# Gripping an Alanine-Rich Helix: A Study of One Minibinder

## The site and its partner

How does a small protein hold a surface made largely of alanine and proline? Such side chains are short and nonpolar. They offer little to grasp and few polar groups to pair with, so a binder must cover them with well-fitted nonpolar side chains. Arginines close by add a second demand: their positive charge and hydrogen-bonding groups need suitable partners.

The target here is a bacterial antibiotic biosynthesis monooxygenase, and the binder is a 93-residue minibinder. Structures and outcomes alike are computed, not measured: the effects described are likely, but they remain unverified predictions of a structural model.

Target sequence: MIVEIAELRVDPARHEEFGQALTQAVADVLSKAGGYRGHSILACMETPGRYVLQVNWETLEDHTVGFRESPAFAQWRAIIGPYFAQAPHVEHFVVKDARAN

Starting binder sequence: RRRRAIRLLRRLERRFRGSSSPRGRRLRRYIREAIALLEEAYRKGKDGRQLALLLLIQVFRASGDFEEGEEELYEIFDPEEVAAATRDADSPV

The two are predicted to dock like this:
Amino acid sequence: MIVEIAELRVDPARHEEFGQALTQAVADVLSKAGGYRGHSILACMETPGRYVLQVNWETLEDHTVGFRESPAFAQWRAIIGPYFAQAPHVEHFVVKDARAN
Amino acid sequence: RRRRAIRLLRRLERRFRGSSSPRGRRLRRYIREAIALLEEAYRKGKDGRQLALLLLIQVFRASGDFEEGEEELYEIFDPEEVAAATRDADSPV
């Protein structure tokens, strides 16, 4: 199980529109990808138009090969890509500690 | 006009019909799935223009030195659209 962290930058004037589009794209496309194990969409409080998309993947390759090299990725990009004001930044993490309270 | 993108994808698929290589088989599978996604989008009344462009860009990139369909791509999409989609295809998200 790994975590994808994607930093997304969009025009602040399109914030509501993007939030709705991203939520719908997860529901329609991302959540159906093999190895998808959950997500969070975080809107930065300090910087309008900055988002973090967290996605849990069973394996790194489920994201970087399975999803990214599939036609579903084109579908995903067609929905959210037009909103980006700059290139997204993506990294992957192994969870070292996590707690629910 | 929406059918032009699907017709181009079908032509590209036929170019790999005799290929037994793993790359050729993956590309044919990709193209068949891409056509199904576009047909569903069109059936739902979606425009599908950006989706079609991104799918075609990926197929051209994966096919290597295949040039035959590239002229038709520019008849469907203008050069600025193609350039933007090509940059997006390099995006990690």
């Amino acid at each position: 199980m790994i975590v994808e962290i994607a930093e997304l930058r969009v025009d602040p004037a399109r914030h509501e529109e993007f939030g709705q589009a991203l939520t719908q794209a997860v529901a329609d496309v991302l959540s159906k990808a093999g190895g998808y194990r959950g997500h969070s969409i975080l809107a930065c409080m300090e910087t309008p138009g900055r988002y973090v998309l967290q996605v849990n993947w069973e394996t790194l390759e489920d994201h970087t090969v399975g999803f990214r090299e599939s036609p579903a990725f084109a579908q995903w990009r067609a929905i959210i890509g037009p909103y980006f004001a700059q290139a997204p930044h993506v990294e992957h993490f192994v969870v070292k500690d996590a707690r629910a309270n | 006009r929406r059918r032009r993108a699907i017709r181009l994808l079908r032509r590209l698929e036929r170019r790999f019909r005799g290929s037994s290589s793993p790359r050729g088989r993956r590309l044919r599978r990709y193209i068949r799935e891409a056509i199904a996604l576009l047909e569903e989008a069109y059936r739902k009344g979606k425009d599908g223009r950006q989706l079609a462009l991104l799918l075609l860009i990926q197929v051209f990139r994966a096919s290597g030195d295949f040039e035959e369909g590239e002229e038709e791509l520019y008849e469907i999409f203008d050069p600025e659209e193609v350039a933007a989609a090509t940059r997006d295809a390099d995006s990690p998200v």

On the target, the helical part of the site includes Pro71, Ala74, Gln75, Arg77 and Ala78. Glu4 and Val90 lie in strands, and Pro88 in a loop. The binder covers the helix with its own helices 2 and 3, while its helix 5 and C-terminal tail meet Arg68, Arg77 and Val90. Each mutant below is compared with the parent, the best design so far. The first parent is the starting design.

## Helix 3 and the C-terminal tail

Is the triple replacement Q50E, D88E and P92S a gain-of-affinity change? In the parent, binder Gln50 rests on the target's Ala78, Asp88 forms a salt bridge with Arg77, and Pro92 touches Val90 while its backbone hydrogen-bonds to Arg68.

No, the mutant is predicted to reduce affinity, and the parent stays. Yet the contacts largely survive: Glu50 still meets Ala78, Glu88 keeps the salt bridge and adds Gly81, and Ser92 keeps both of its partners. One possible cost is the new charge at position 50, set against a nonpolar alanine, but the three replacements are not separated.

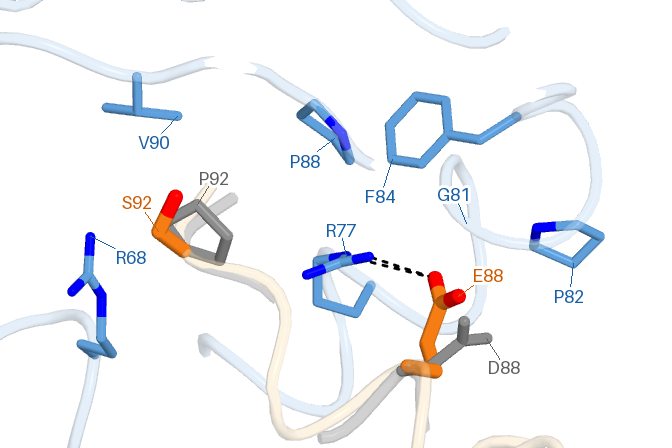
Close-up of P92S and D88E, with old side chains in gray, new ones in orange, and target residues including Arg68, Arg77, Gly81 and Val90 in blue. Here and below, any dashes link polar atoms that lie close in one sampled model; the text follows the consensus of the predictions, so the two can differ.

## Helix 2 over the target's proline

How does binding shift, if at all, when A34V and L37T are made together? Binder Ala34 only grazes the target's Pro71, while Leu37 sits firmly against it.

Predicted binding shifts downward, and the parent is kept. The contact list alone would not suggest this. Val34 now presses on Pro71, Thr37 reaches both Pro71 and Gln75, and the side chains of Tyr30 and Gln58 gain hydrogen bonds to the target's backbone at Glu69 and Ser70. Threonine is smaller and more polar than leucine, which may weaken the nonpolar cover, but the pair cannot be divided.

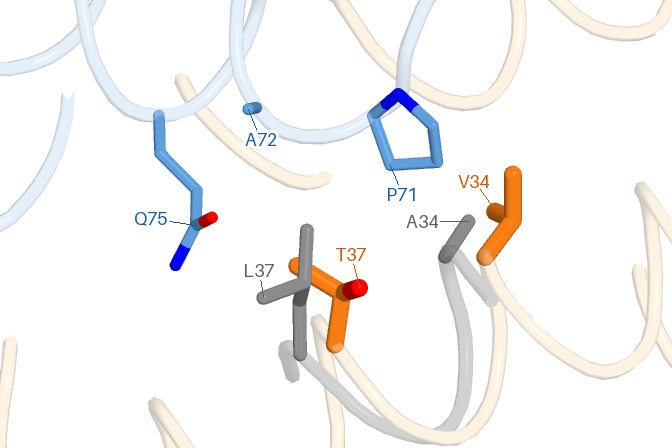
Close-up of L37T and A34V, with the target's Pro71, Ala72 and Gln75.

Do E33D, L51F and L55N tend to improve or spoil binding? Binder Glu33 touches Pro71, Leu51 covers Ala74 and Gln75, and Leu55 covers Pro71 and Ala74.

They tend to spoil it, and the predicted loss is large. The model no longer settles on a reliable placement for this mutant, so there are no new contacts to interpret. A polar asparagine in place of a leucine that faces proline and alanine is a plausible contributor, though any of the three could matter. The parent is unchanged.

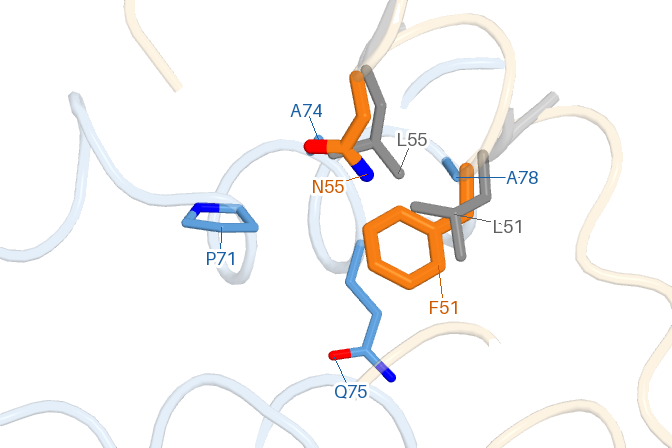
Close-up of L51F and L55N, with the target's Pro71, Ala74, Gln75 and Ala78.

## Position 50 and the last residue

Is binding lost with Q50L and V93S? Gln50 touches Ala78. Val93, the final residue, touches the target's Leu8, Pro88 and Val90, and its backbone hydrogen-bonds to Arg77.

No, the model predicts a gain, and both replacements carry forward into a new parent. Leu50 now covers Pro82 as well as Ala78. Ser93 gives up Leu8 but hydrogen-bonds to Glu4, keeping its other contacts, while Ser91 loses its bond to Arg77. A nonpolar leucine plausibly suits the alanine and proline better than glutamine does, but the mutant does not show how much each replacement contributes.

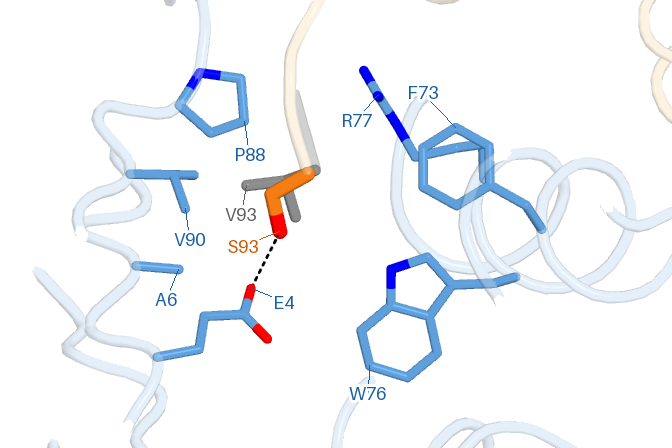
Close-up of V93S, with target residues including Glu4, Arg77, Pro88 and Val90.

Is A34G, L37F and S93L, made on this new parent, a gain-of-affinity combination? Ala34 still grazes Pro71, Leu37 covers it, and Ser93 holds Glu4, Arg77, Pro88 and Val90.

No, predicted affinity is essentially unchanged, so the parent stays. Phe37 spreads over Pro71, Ala72 and Gln75. Leu93 trades the Glu4 bond for nonpolar contact with Ala6 and Leu8, keeping the rest, and Ser91 regains its bond to Arg77. The tail may accept either a polar or a nonpolar end, although gains and losses could also be cancelling within the trio.

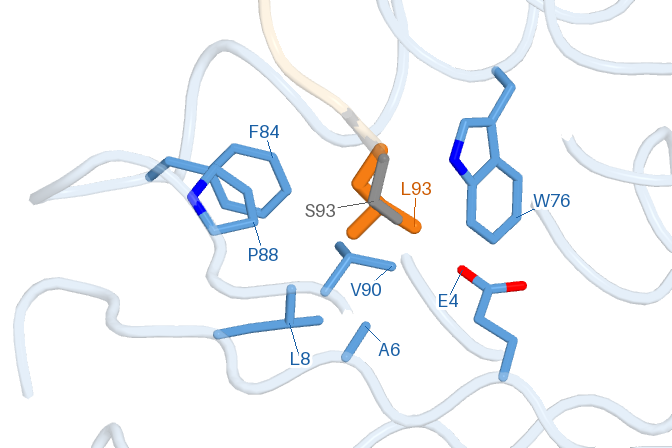
Close-up of S93L, with target residues including Glu4, Ala6, Leu8, Pro88 and Val90.

## The ring at position 30 and its neighbors

What happens to binding with Y30V, L50I and L55Y? In the parent, Tyr30 lies against the target's Glu69, Ser70 and Pro71, Leu50 against Ala78 and Pro82, and Leu55 against Pro71 and Ala74.

Predicted binding shifts sharply downward. The model gives no dependable placement, so the new contacts cannot be read. All three replacements change side-chain size or shape where the binder meets small target residues, and a poorer fit is a reasonable inference. Which one does the damage is unknown, and the parent remains.

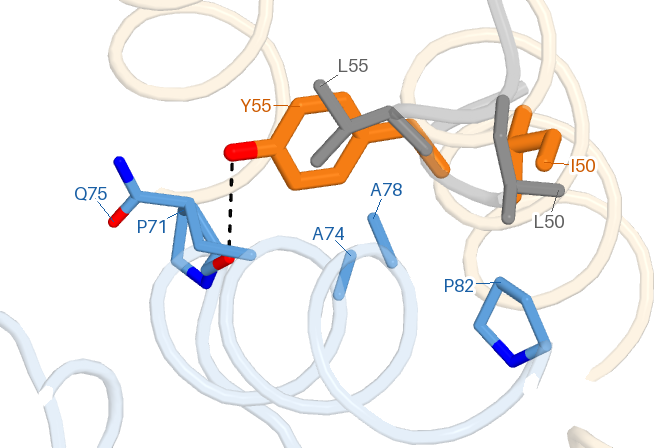
Close-up of L55Y and L50I, with the target's Pro71, Ala74, Gln75, Ala78 and Pro82.

Does the pair Y30F and A62L improve binding or spoil it? Tyr30 touches Glu69, Ser70 and Pro71, while Ala62 has no steady contact with the target.

It seems to do neither: predicted affinity holds level, and the parent is kept. Phe30 covers the same three residues, Leu62 only brushes Glu69, and the Gln58 side chain gains a hydrogen bond to the backbone of Ser70. Phenylalanine differs from tyrosine only by lacking the hydroxyl, so the aromatic ring probably does most of the work here.

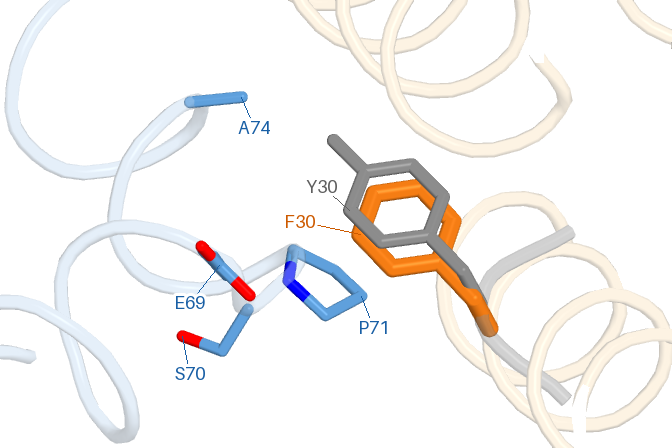
Close-up of Y30F, with the target's Glu69, Ser70, Pro71 and Ala74.

Is binding lost with Y30K, E33K and L51I? Tyr30 keeps the contacts just described, Glu33 touches Pro71, and Leu51 covers Ala74, Gln75 and Ala78.

Yes, predicted binding declines greatly, and the parent stands. Lys30 hydrogen-bonds to the backbone of Glu69 but otherwise keeps only Pro71. Lys33 still meets Pro71, and Ile51 retains Ala78 alone. The reduced nonpolar cover is a likely reason, shared among replacements that this mutant cannot separate.

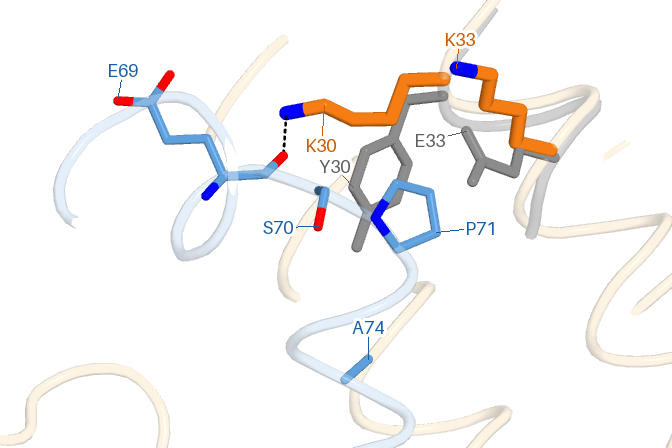
Close-up of Y30K and E33K, with the target's Glu69, Ser70, Pro71 and Ala74.

## The tail beside helix 3

Is L50A with S93V a gain-of-affinity change? Leu50 covers Ala78 and Pro82, and Ser93 bonds to Glu4 and Arg77 while touching Pro88 and Val90.

No, it is predicted to reduce affinity, so neither replacement is kept. Ala50 barely reaches Ala78 and loses Pro82. Val93 swaps the Glu4 bond for contact with Leu8, and Ser91 bonds to Arg77 again. The shorter side chain at position 50 probably leaves the nonpolar patch less covered, though the change at 93 may share the blame.

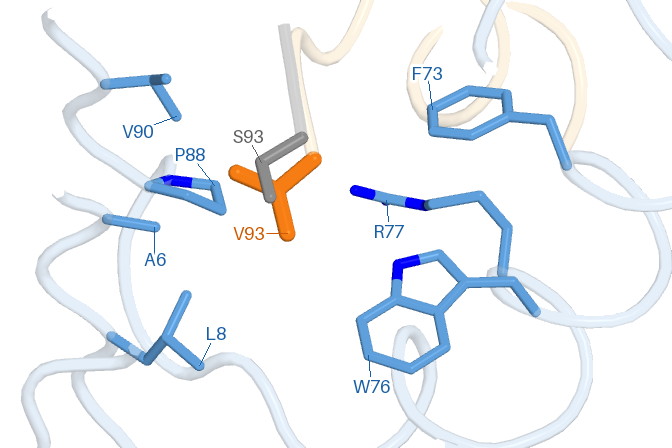
Close-up of S93V, with target residues including Leu8, Arg77, Pro88 and Val90.

How does binding shift, if at all, with D88E and S93Y? Asp88 now meets Arg77 through a backbone hydrogen bond, and Ser93 has the contacts given above.

It doesn't shift appreciably in the prediction, and the parent remains. Glu88 keeps the backbone bond and adds Gly81. Tyr93 still hydrogen-bonds to Glu4 and spreads over Ala6, Leu8, Trp76, Phe84, Pro88 and Val90, but its backbone bond to Arg77 is gone. That loss may offset the wider contact, a reminder that more touching need not mean tighter predicted binding.

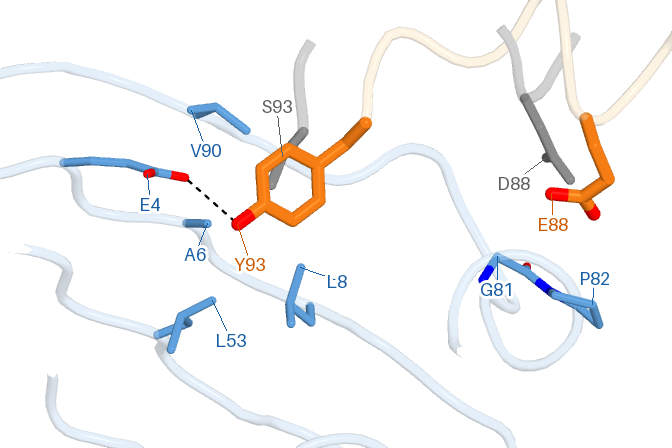
Close-up of S93Y and D88E, with target residues including Glu4, Ala6, Leu8, Gly81 and Val90.

## The leucines of helix 3

Would L50M, L51Y and D88P improve binding or spoil it? Leu50 covers Ala78 and Pro82, Leu51 covers Ala74, Gln75 and Ala78, and the backbone of Asp88 bonds to Arg77.

They tend to spoil it, with a large predicted loss, and the parent is retained. Met50 keeps only Ala78. Tyr51 hydrogen-bonds to the backbone of Pro71 but loses Ala78, and Pro88 has no steady contact. Elsewhere, Ala34 gains Pro71, Leu54 loses Ala74, and Ser93 loses its backbone bond to Arg77. The losses probably outweigh the one new hydrogen bond, with no single culprit identified.

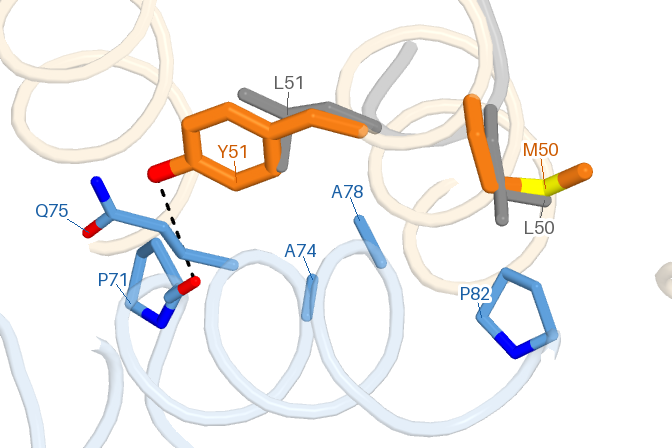
Close-up of L51Y and L50M, with the target's Pro71, Ala74, Gln75, Ala78 and Pro82.

Is binding lost with E33R and L51R? Glu33 touches Pro71, and Leu51 covers Ala74, Gln75 and Ala78.

Yes, predicted binding falls far, and the placement itself becomes unreliable, so the new contacts cannot be described. A charged arginine is a poor match for the alanines that Leu51 covers, which probably contributes, but E33R is not tested apart from it. The parent stays.

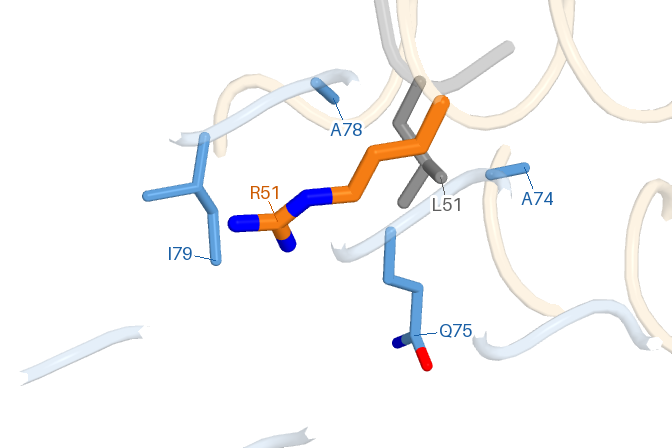
Close-up of L51R, with the target's Ala74, Gln75, Ala78 and Ile79.

Is L37F with L55I a gain-of-affinity pair? Leu37 covers Pro71, and Leu55 covers Pro71 and Ala74.

No, it is predicted to reduce affinity, and the parent is unchanged. Phe37 touches Pro71 and Ala72, and Ala34 gains Pro71, but Ile55 merely grazes Ala74 and Ser93 loses its backbone bond to Arg77. Since L37F also appears in a mutant with unchanged predicted affinity, the weaker cover at position 55 is a reasonable suspect, not a proven one.

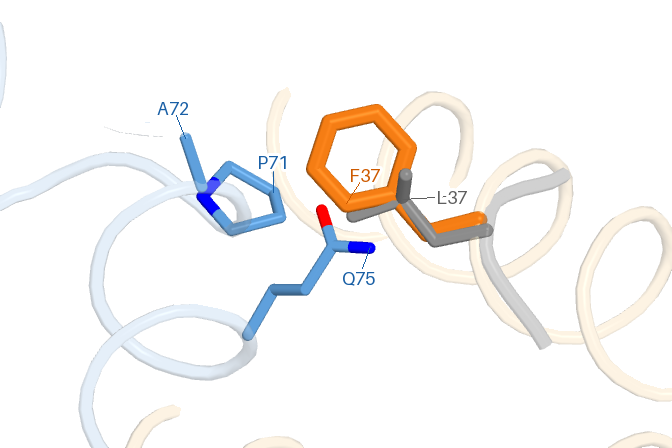
Close-up of L37F, with the target's Pro71, Ala72 and Gln75.

## Helix 5 and more distant positions

How does binding shift, if at all, with Y30F, D88Q and A89V? Tyr30 touches Glu69, Ser70 and Pro71, the backbone of Asp88 bonds to Arg77, and Ala89 has no steady contact.

Predicted binding shifts upward, and all three replacements enter the new parent. Phe30 keeps Ser70 and Pro71. Gln88 retains the backbone bond and adds Gly81, while the backbones of Val89 and Ser91 both bond to Arg68. The Gln58 side chain also bonds to the backbone of Ser70. The added hydrogen bonds may help, but credit belongs to the trio, since no mutant isolates its members.

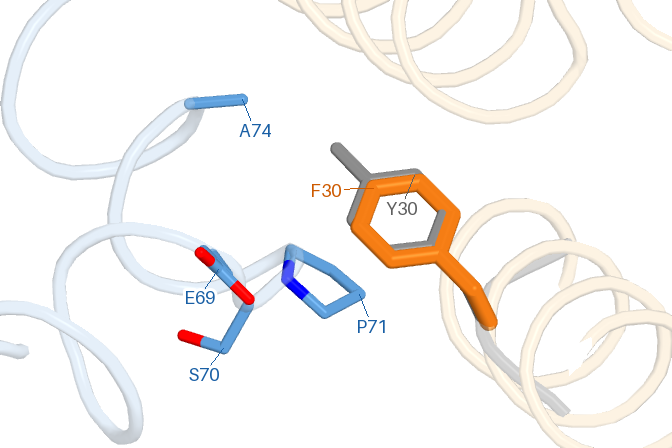
Close-up of Y30F, with the target's Glu69, Ser70, Pro71 and Ala74.

Do A62L and R87A, made on this parent, improve or spoil binding? Neither Ala62 nor Arg87 has a steady contact with the target.

They seem to do neither, in the model's estimate, and the parent stays. Leu62 and Ala87 also remain without steady contacts, though the Gln58 side chain gains a hydrogen bond to the backbone of Arg68. Little change is unsurprising for positions that do not touch the target.

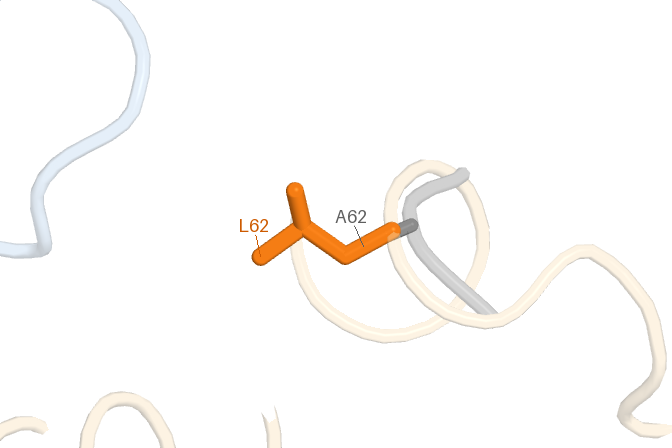
Close-up of A62L; no target residue is close enough to be drawn.

Is binding lost with S20D and L27V? Ser20, in a loop, and Leu27, in helix 2, both lack steady target contacts.

No, predicted binding is preserved, at about the parent's level. Asp20 and Val27 make no steady contacts either, which fits the flat result. Neither replacement is carried forward.

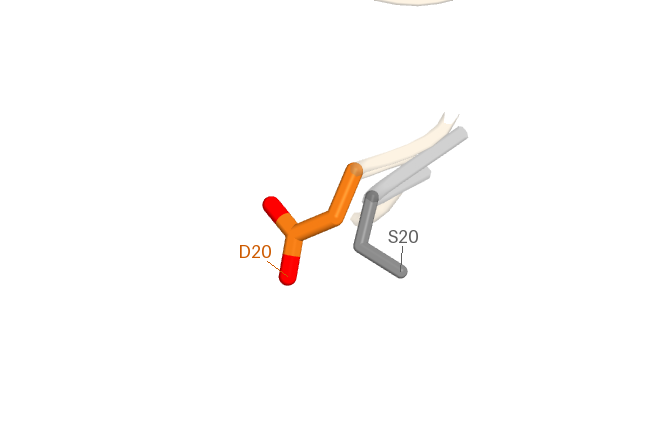
Close-up of S20D; no target residue is close enough to be drawn.

## What this target wants from a binder

The best design overall is therefore the parent carrying Q50L, V93S, Y30F, D88Q and A89V. Its predicted binding is far better than that of the starting design.

Final binder sequence: RRRRAIRLLRRLERRFRGSSSPRGRRLRRFIREAIALLEEAYRKGKDGRLLALLLLIQVFRASGDFEEGEEELYEIFDPEEVAAATRQVDSPS

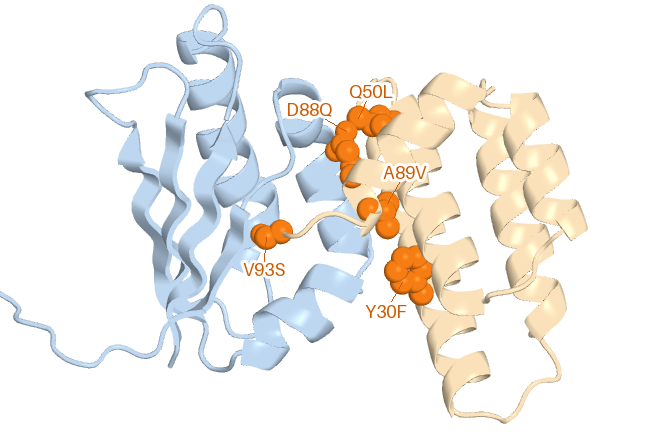
The whole final complex, with the target pale blue, the binder pale orange, and side chains that differ from the start shown as orange spheres.

The predictions favor a nonpolar face on helix 3. Leu50, Leu51, Leu54 and Leu55 cover the target's Pro71, Ala74, Ala78 and Pro82, along with parts of Gln75 and Arg77. At position 50, leucine is the best supported choice: mutants with glutamate, alanine, isoleucine or methionine there all do worse, though always alongside other changes. Every mutant altered at 51 or 55 also loses predicted affinity, so keeping those leucines is prudent.

On helix 2, an aromatic ring at position 30 suits Ser70 and Pro71, and phenylalanine serves at least as well as tyrosine in the combinations tried. Leucine at 37 is a sound default. Phenylalanine there has mixed results, and threonine appears only in a weaker pair. Changes at Glu33 always accompany large losses, but never alone, so its own importance remains open.

Near Arg68 and Arg77, the predictions favor a tail whose backbone can hydrogen-bond. Glutamine at 88 and valine at 89 belong to the best combination, while proline at 88 appears in a much weaker one. The last residue is more forgiving: serine is in the best design, and leucine or tyrosine appears in mutants that hold level.

What to avoid, then, is charge or poorly fitting bulk against the alanines, and side chains too short to cover them. Counting contacts is not enough either, because several mutants gain contacts without gaining predicted affinity.